The starting design is a nanobody that sits against riboflavin kinase from Thermogladius, mainly through its CDR3 loop, with support from CDR2. The structures and binding effects described here may be plausible, but they all come from computation, not measurement.

Target sequence: MIALTGRVVSGLGEGALYVDLYRVFFIKYLEIDPFPGTLNIEVDNPVYVSEVLGMINPVRIPPPRPGLGGVLAYPGLIHNLRVYVVRPEKTNHPPRIVEIVSERYLRGYLRLKDGDPVTVVLLA

Starting nanobody: QVQLVESGGGSVQAGGSLRLSCAASGSISSIDIMGWFRQAPGKEREGVAALIVGVGVAYYADSVKGRFTVSLDNAKNTVYLQMNSLKPEDTALYYCAARGENSFSVLIPILYDYWGQGTQVTVSA

Backbone model:
Amino acid sequence: MIALTGRVVSGLGEGALYVDLYRVFFIKYLEIDPFPGTLNIEVDNPVYVSEVLGMINPVRIPPPRPGLGGVLAYPGLIHNLRVYVVRPEKTNHPPRIVEIVSERYLRGYLRLKDGDPVTVVLLA
Amino acid sequence: QVQLVESGGGSVQAGGSLRLSCAASGSISSIDIMGWFRQAPGKEREGVAALIVGVGVAYYADSVKGRFTVSLDNAKNTVYLQMNSLKPEDTALYYCAARGENSFSVLIPILYDYWGQGTQVTVSA
Repeated sequence: MIALTGRVVSGLGEGALYVDLYRVFFIKYLEIDPFPGTLNIEVDNPVYVSEVLGMINPVRIPPPRPGLGGVLAYPGLIHNLRVYVVRPEKTNHPPRIVEIVSERYLRGYLRLKDGDPVTVVLLA
Repeated sequence: QVQLVESGGGSVQAGGSLRLSCAASGSISSIDIMGWFRQAPGKEREGVAALIVGVGVAYYADSVKGRFTVSLDNAKNTVYLQMNSLKPEDTALYYCAARGENSFSVLIPILYDYWGQGTQVTVSA
């Protein structure tokens, strides 16, 4: 079982516009209608996170329109909630911040505050 | 490498306007997101606005929405922050930042690769 742990950072509203720009492709490729925003967690070991994600076959989301990039989506669970860890397909750095998309407003639904630990169980 | 130089800061009375500039040079074709951040004394750096360069769409923090506008002049490789209806709470050191890859969260400082030195904005009551 592969899991990622981090601490909640920066709150509601971030990512909402960007998630909305990809919304149709999230519906098409991930079969979720996403909450307009991301849950963001800061991880202690970005290199480890990058290595772990490299072991998983992501859903590959092509650019939905010119000027946007492709997205790699890694299925996972927070408790019993279906989530996706999302990363730009074009990336030069191990992730210091892991961005998580869900149909649910995760911070509100799980009553998360900045600094709270979160574990994502990745589905291979 | 990308270099960013801010300018246009200064002192104004509440209700006034300022336009900040961020001139970019170097490997600027690799920039996907340009952001504006600010830091008041004793406070953490906070996101103000961001521009997704490839689609020309801007995102604003709630505290500035409707008052501030981001624009890009491709000919001058310069991003502007037009600040209208300024309040004393807008007093801060303003930074331009750039990121060479896309992300869903655009107002988190740790995600930005390149930073300017900052330009001071002071709004008096």

Numbering runs sequentially along each chain and follows no antibody scheme. In CDR3, Phe104 lies among the target's Tyr18, Val19, Tyr22, Phe26, Thr38, Val71 and Val86, while Ser105 hydrogen-bonds to target Thr38, Asn40 and Glu99. CDR2 rests on the target helix carrying Leu17 and Tyr18, and on a nearby loop. From CDR1, Asp32 forms a salt bridge with target Lys90. Each variant is made from the running best and compared with it.

The first variant is Leu107→Arg in CDR3, and predicted affinity decreases. Leucine packs against target Glu14. Arginine keeps that contact and reaches target Leu12, hydrogen-bonding to its backbone. Elsewhere, however, the binder's Ser105 loses its bond to target Thr38, and Ile108 leaves target Glu14. A positive charge beside a glutamate looks attractive, but no salt bridge appears, and the long side chain may unsettle its neighbours.

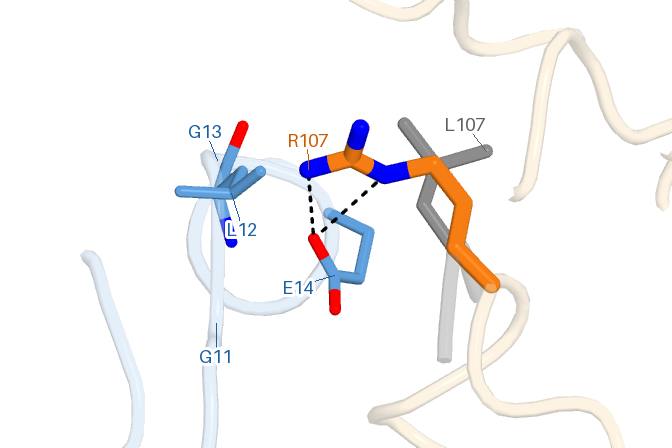
Leu107→Arg beside target Leu12 and Glu14, with the old side chain gray, the new one orange and target residues blue. In every panel, a dashed line is a polar contact in that particular model; the text goes by what most predictions agree on, which may be fewer bonds.

With Ile108→Arg and Leu111→Phe, both in CDR3, predicted binding is stronger. Ile108 lies against target Glu14 and Asn40, whereas arginine hydrogen-bonds to the backbone of target Ser10. Phe111 covers target Ile97 as leucine does, offering a broader nonpolar face. The binder's Asn102 also picks up target Thr91 and His93, while Glu101 lets go of Thr91 and Asn92. The two replacements cannot be credited separately, and both enter the running best.

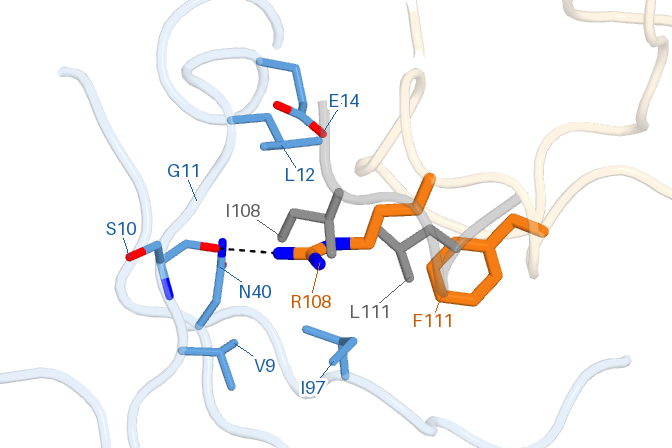
Ile108→Arg and Leu111→Phe with target Ser10, Glu14, Asn40 and Ile97.

Next come Glu101→Phe and Ser105→Thr in CDR3. Predicted affinity increases greatly. Glu101 at this stage packs only on target Pro88, but phenylalanine also reaches Tyr18, Tyr22, Gly69 and Val71, a largely nonpolar patch better suited to a ring than to a charge. Thr105 retains serine's bonds to target Glu99, bonds to Asn40 and packs on Glu14. The binder's Asp113 gains a hydrogen bond to target His93, although the Asp32 salt bridge disappears. Added burial with polar pairing preserved probably explains the gain, and the pair is carried forward.

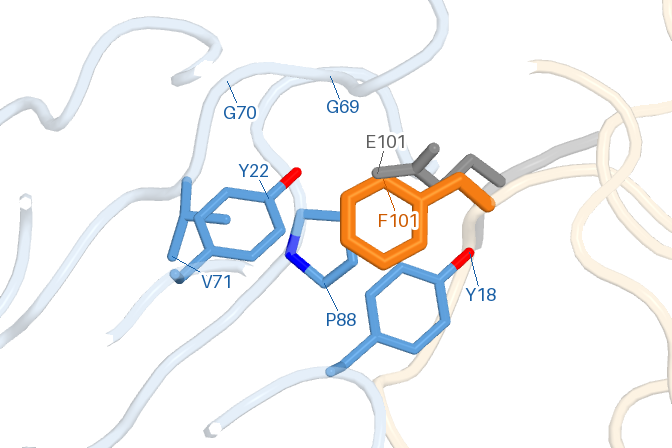
Glu101→Phe with target Tyr18, Tyr22, Gly69, Val71 and Pro88.

A variant combining Ser103→Asp and Val106→Thr in CDR3 is far less likely to bind, by the model. In the running best, Ser103 hydrogen-bonds to target Glu99 and Val106 packs on target Tyr18. The variant cannot be placed reliably, so its contacts are unknown. Aspartate could repel Glu99, and threonine puts a hydroxyl into a nonpolar contact; either might be responsible.

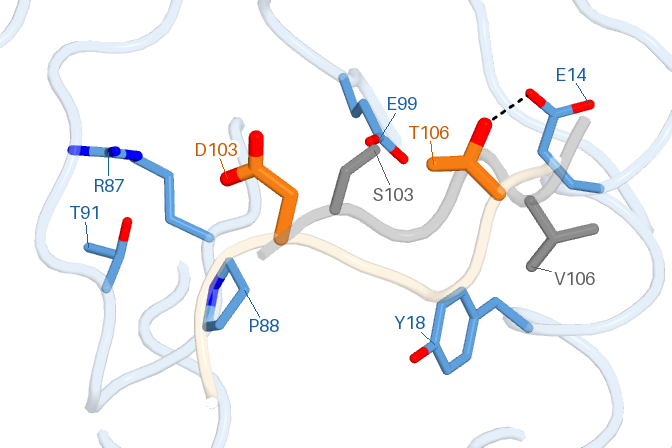
Ser103→Asp and Val106→Thr near target Tyr18 and Glu99.

For Asn102→Asp with Ser103→Asn, predicted binding is much weaker. Asn102 only grazes target Pro88, Thr91 and His93, while Ser103 supplies its bond to Glu99. Again no trustworthy arrangement of the complex emerges. Both variants that enlarge Ser103 fare badly, suggesting a need for a small hydroxyl side chain, though each carries a second replacement.

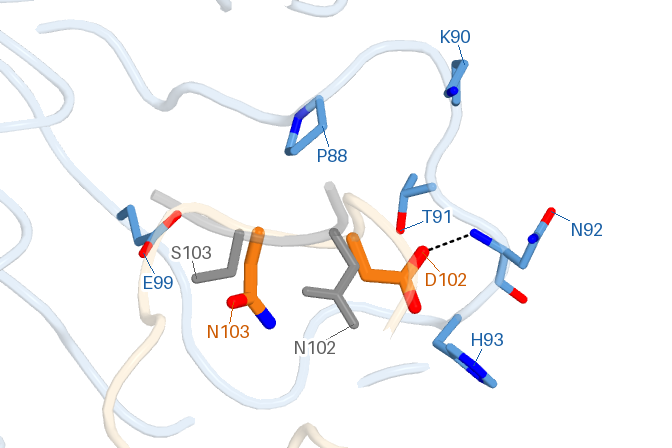
Asn102→Asp and Ser103→Asn near target Pro88, Thr91, His93 and Glu99.

Phe104→Trp together with Thr105→Tyr makes predicted affinity decrease sharply. Phe104 occupies the target's hydrophobic pocket, and Thr105 bonds to target Asn40 and Glu99 beside it. The model finds no convincing fit for the variant. Two larger side chains in a row may be more than this enclosed site can hold.

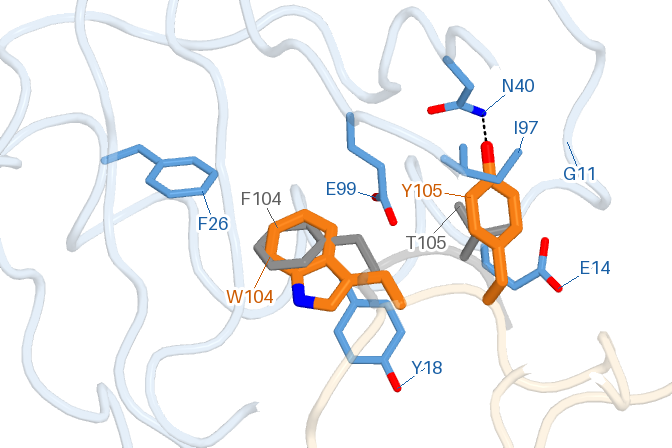
Phe104→Trp and Thr105→Tyr near target Tyr18, Phe26, Asn40 and Glu99.

With Phe101→Leu alone, the design is much less likely to bind, by the model. Leucine keeps target Pro88 but gives up Tyr18, Tyr22, Gly69 and Val71. The binder's Phe104 also shifts its contacts, from target Val19 and Phe26 to Arg87, Pro88 and Glu99. Hydrophobicity alone seems insufficient at 101: the phenyl ring spans the patch and may help seat Phe104.

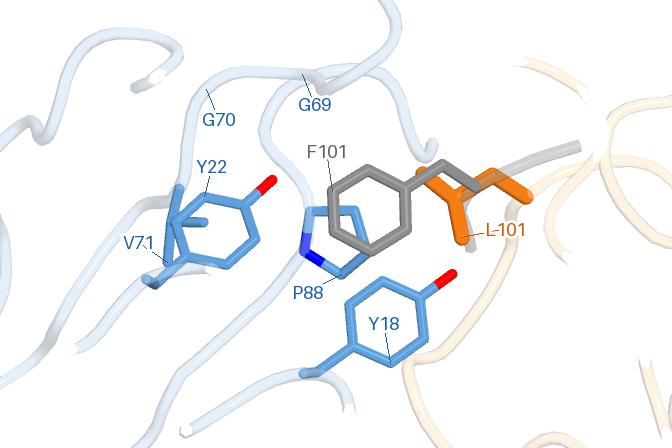
Phe101→Leu with target Tyr18, Tyr22, Gly69, Val71 and Pro88.

Pairing Gly54→Ser in CDR2 with Phe101→Leu gives far weaker predicted binding. Glycine merely brushes target Pro66 and Gly67, while serine packs on Gly67 and hydrogen-bonds to its backbone. Leu101, however, holds only target Tyr18 and Pro88, and Ser103 loses its bond to target Glu99. Leucine is already very costly by itself, and the new CDR2 bond does not make up for it.

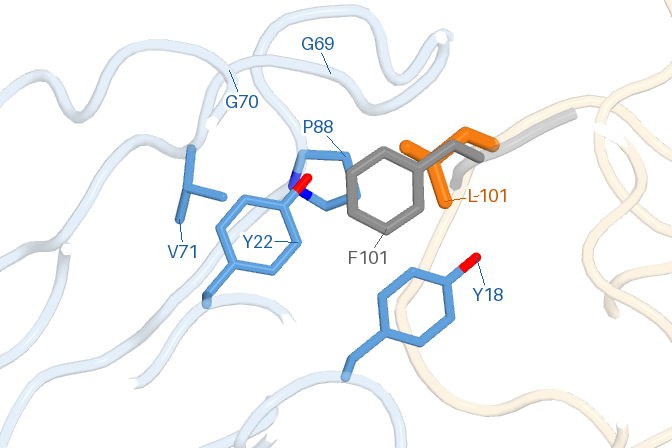
Phe101→Leu near target Tyr18, Tyr22, Val71 and Pro88.

Val57→Ile in CDR2 leaves predicted affinity about the same. Both side chains pack on target Leu17, and the neighbouring Val55 loses touch with target Gly67. The extra carbon finds no new partner, so the running best keeps valine.

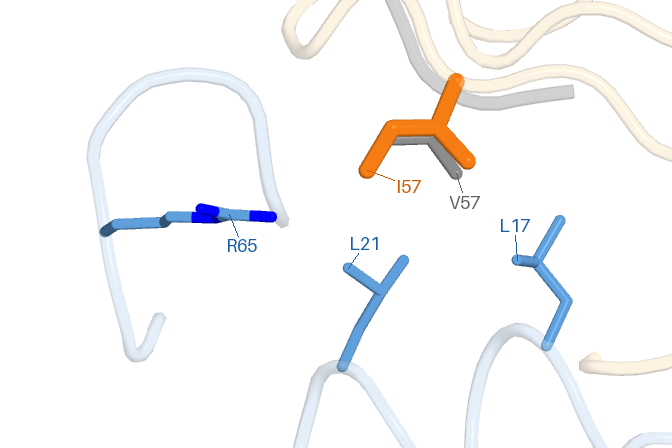
Val57→Ile with target Leu17, Leu21 and Arg65.

When Tyr59→Gln in CDR2 accompanies Val106→His in CDR3, predicted affinity decreases steeply. Tyr59 lies across target Gly13, Glu14 and Leu17 and bonds to the Gly13 backbone; glutamine makes only glancing contact. His106 adds target Leu17 to valine's contact with Tyr18, but Phe101 loses target Gly69 and Val71, and Ser103 loses target Glu99. The missing tyrosine ring, crowding by histidine, or both could be the cause.

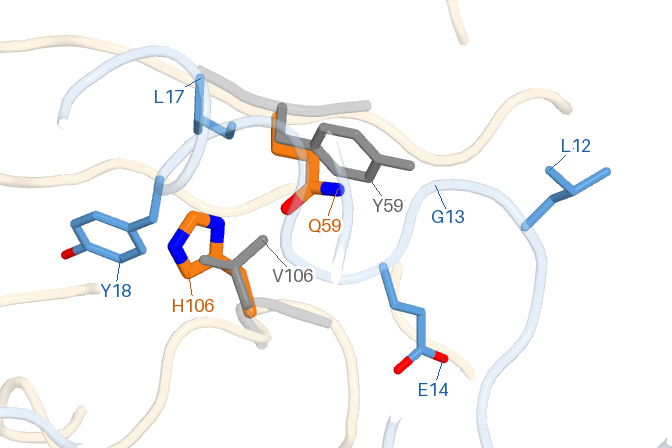
Tyr59→Gln and Val106→His with target Gly13, Glu14, Leu17 and Tyr18.

After Ile33→Val in CDR1, the nanobody is more likely to bind, by the model. Isoleucine packs on target Tyr18, which the shorter valine scarcely reaches, while Phe104 gains contact with target Thr38. Trimming the side chain may let CDR3 settle better, although the contacts offer only a thin explanation. Val33 joins the running best.

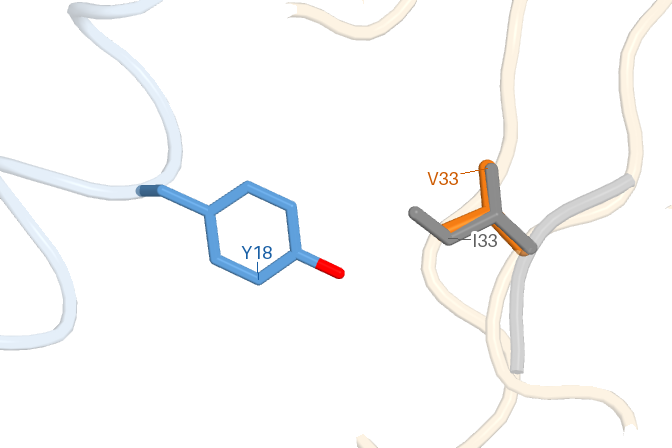
Ile33→Val beside target Tyr18.

Predicted binding with Ile52→Phe in CDR2 and Thr105→Val in CDR3 is much weaker. Phe52 meets the same target residues as isoleucine, Leu17 and Tyr18. Valine matches threonine's shape but lacks its hydroxyl, and the hydrogen bonds to target Asn40 and Glu99 vanish. Phe101 and Phe104 lose some packing too. Leaving polar target groups without their partner is a likely cost, though the bulk of Phe52 may contribute.

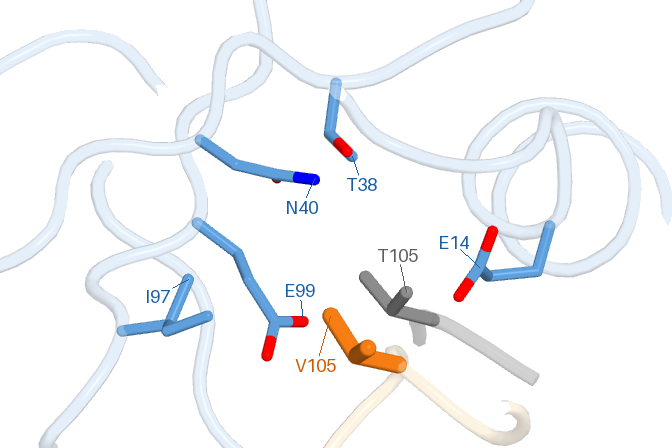
Thr105→Val with target Glu14, Thr38, Asn40 and Glu99.

Phe104→Trp, now on its own, brings a large decrease in predicted affinity. Tryptophan stays in the pocket and keeps the backbone bond to target Glu99, but trades Val19 and Val71 for Tyr22. Meanwhile Phe101 loses target Tyr22 and Val71, and Ile52 loses target Leu17. The larger ring appears to disturb the packing around it, which suggests a pocket sized for phenylalanine.

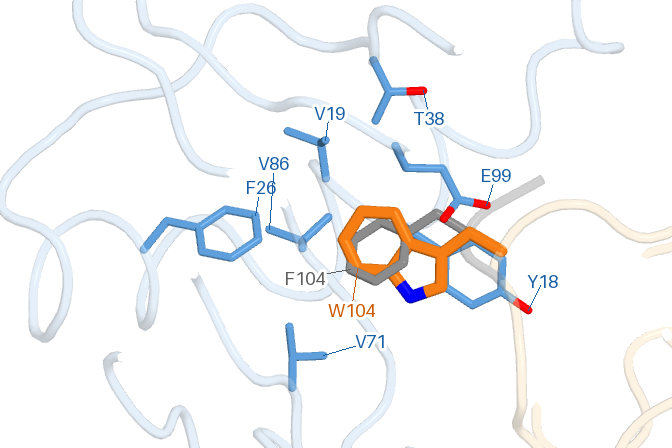
Phe104→Trp among target Tyr18, Val19, Phe26, Thr38, Val71 and Val86.

The variant Asp113→Tyr, in CDR3, is about as likely to bind as the running best, by the model. Aspartate hydrogen-bonds to target His93, whereas tyrosine finds no lasting partner, and Asn102 loses His93 as well. These bonds apparently add little, perhaps because water can substitute for them. Asp113 stays.

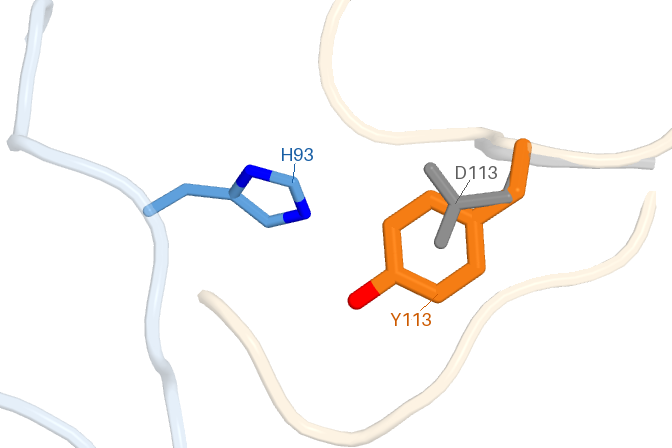
Asp113→Tyr near target His93.

Combining Phe101→His with Asn102→Met makes predicted binding far weaker. Histidine abandons the patch covered by phenylalanine and touches target Lys90 instead. Methionine packs on target His93 without asparagine's hydrogen bond. Since losing that bond costs little in the Asp113→Tyr variant, the smaller, more polar ring at 101 is the likelier cause, though it is not tested alone.

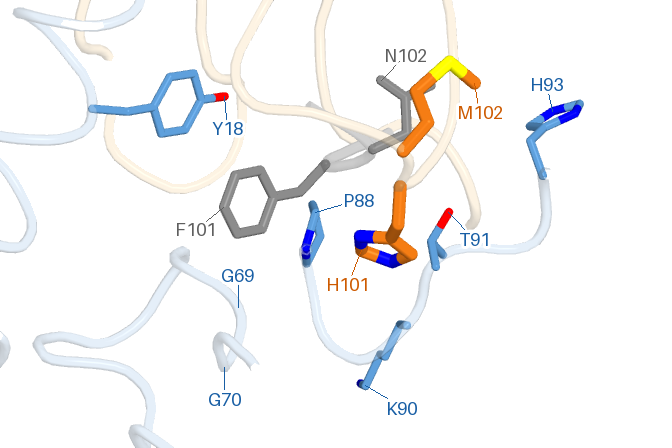
Phe101→His and Asn102→Met near target Tyr18, Pro88, Lys90 and His93.

With Gly54→Pro in CDR2 and Leu107→Asp in CDR3, predicted affinity is essentially unchanged. Proline packs on target Gly67, which glycine only skims. Leu107 by now hardly touches target Glu14, and aspartate has no stable target contact. Ser103 loses its bond to target Glu99, so that bond alone does not seem decisive. Both replaced positions look peripheral, unless their effects cancel, and neither change is kept.

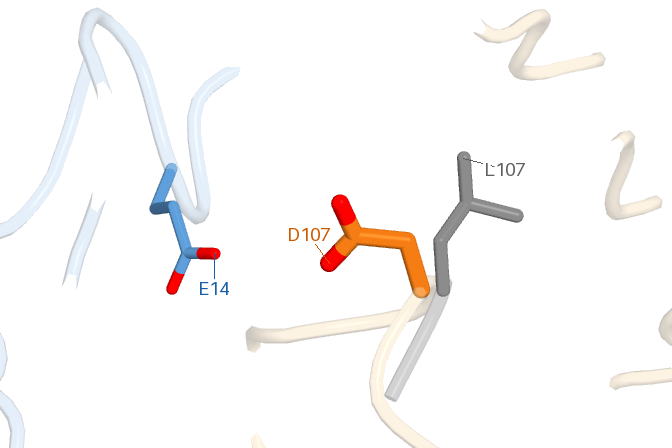
Leu107→Asp near target Glu14.

The best design overall carries Ile33→Val, Glu101→Phe, Ser105→Thr, Ile108→Arg and Leu111→Phe. Its predicted binding is far stronger than that of the start, and its interface is modelled with confidence. In this structure, Arg108 lies alongside Phe111 on target Ile97.

Final nanobody: QVQLVESGGGSVQAGGSLRLSCAASGSISSIDVMGWFRQAPGKEREGVAALIVGVGVAYYADSVKGRFTVSLDNAKNTVYLQMNSLKPEDTALYYCAARGFNSFTVLRPIFYDYWGQGTQVTVSA

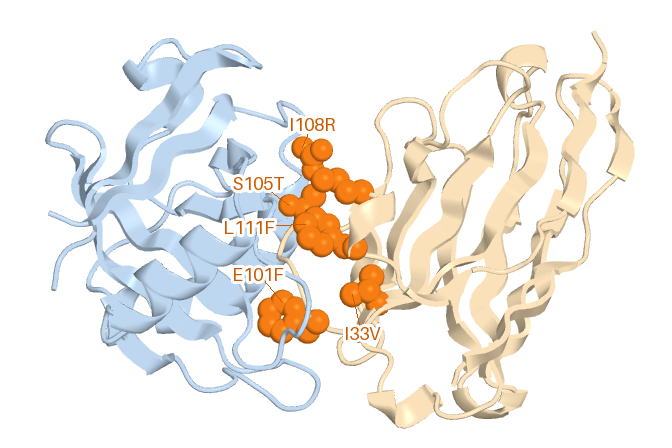
The final complex, with the target pale blue, the binder pale orange and side chains that differ from the start as orange spheres.

Against this target, the predictions favor a closely fitted CDR3 core. They call for phenylalanine at binder position 101, across target Tyr18, Tyr22, Val71 and Pro88, and phenylalanine at 104, in the pocket lined by Val19, Phe26 and Val86. Beside these rings, they favor small hydroxyl side chains facing target Glu99, with Ser103 and Thr105, although that evidence comes from paired replacements.

Around the core, the favored design keeps Ile52, Val57, Tyr59 and Val106 against the target's Leu17 and Tyr18 helix, a compact valine at 33, and the Arg108 and Phe111 pair. Positions 54, 57 and 113 tolerate the proline, isoleucine and tyrosine tried there, without predicted gain. The predictions argue against smaller or polar side chains at 101, tryptophan at 104, arginine at 107, and combinations that enlarge Ser103 or Thr105 or remove their hydroxyls.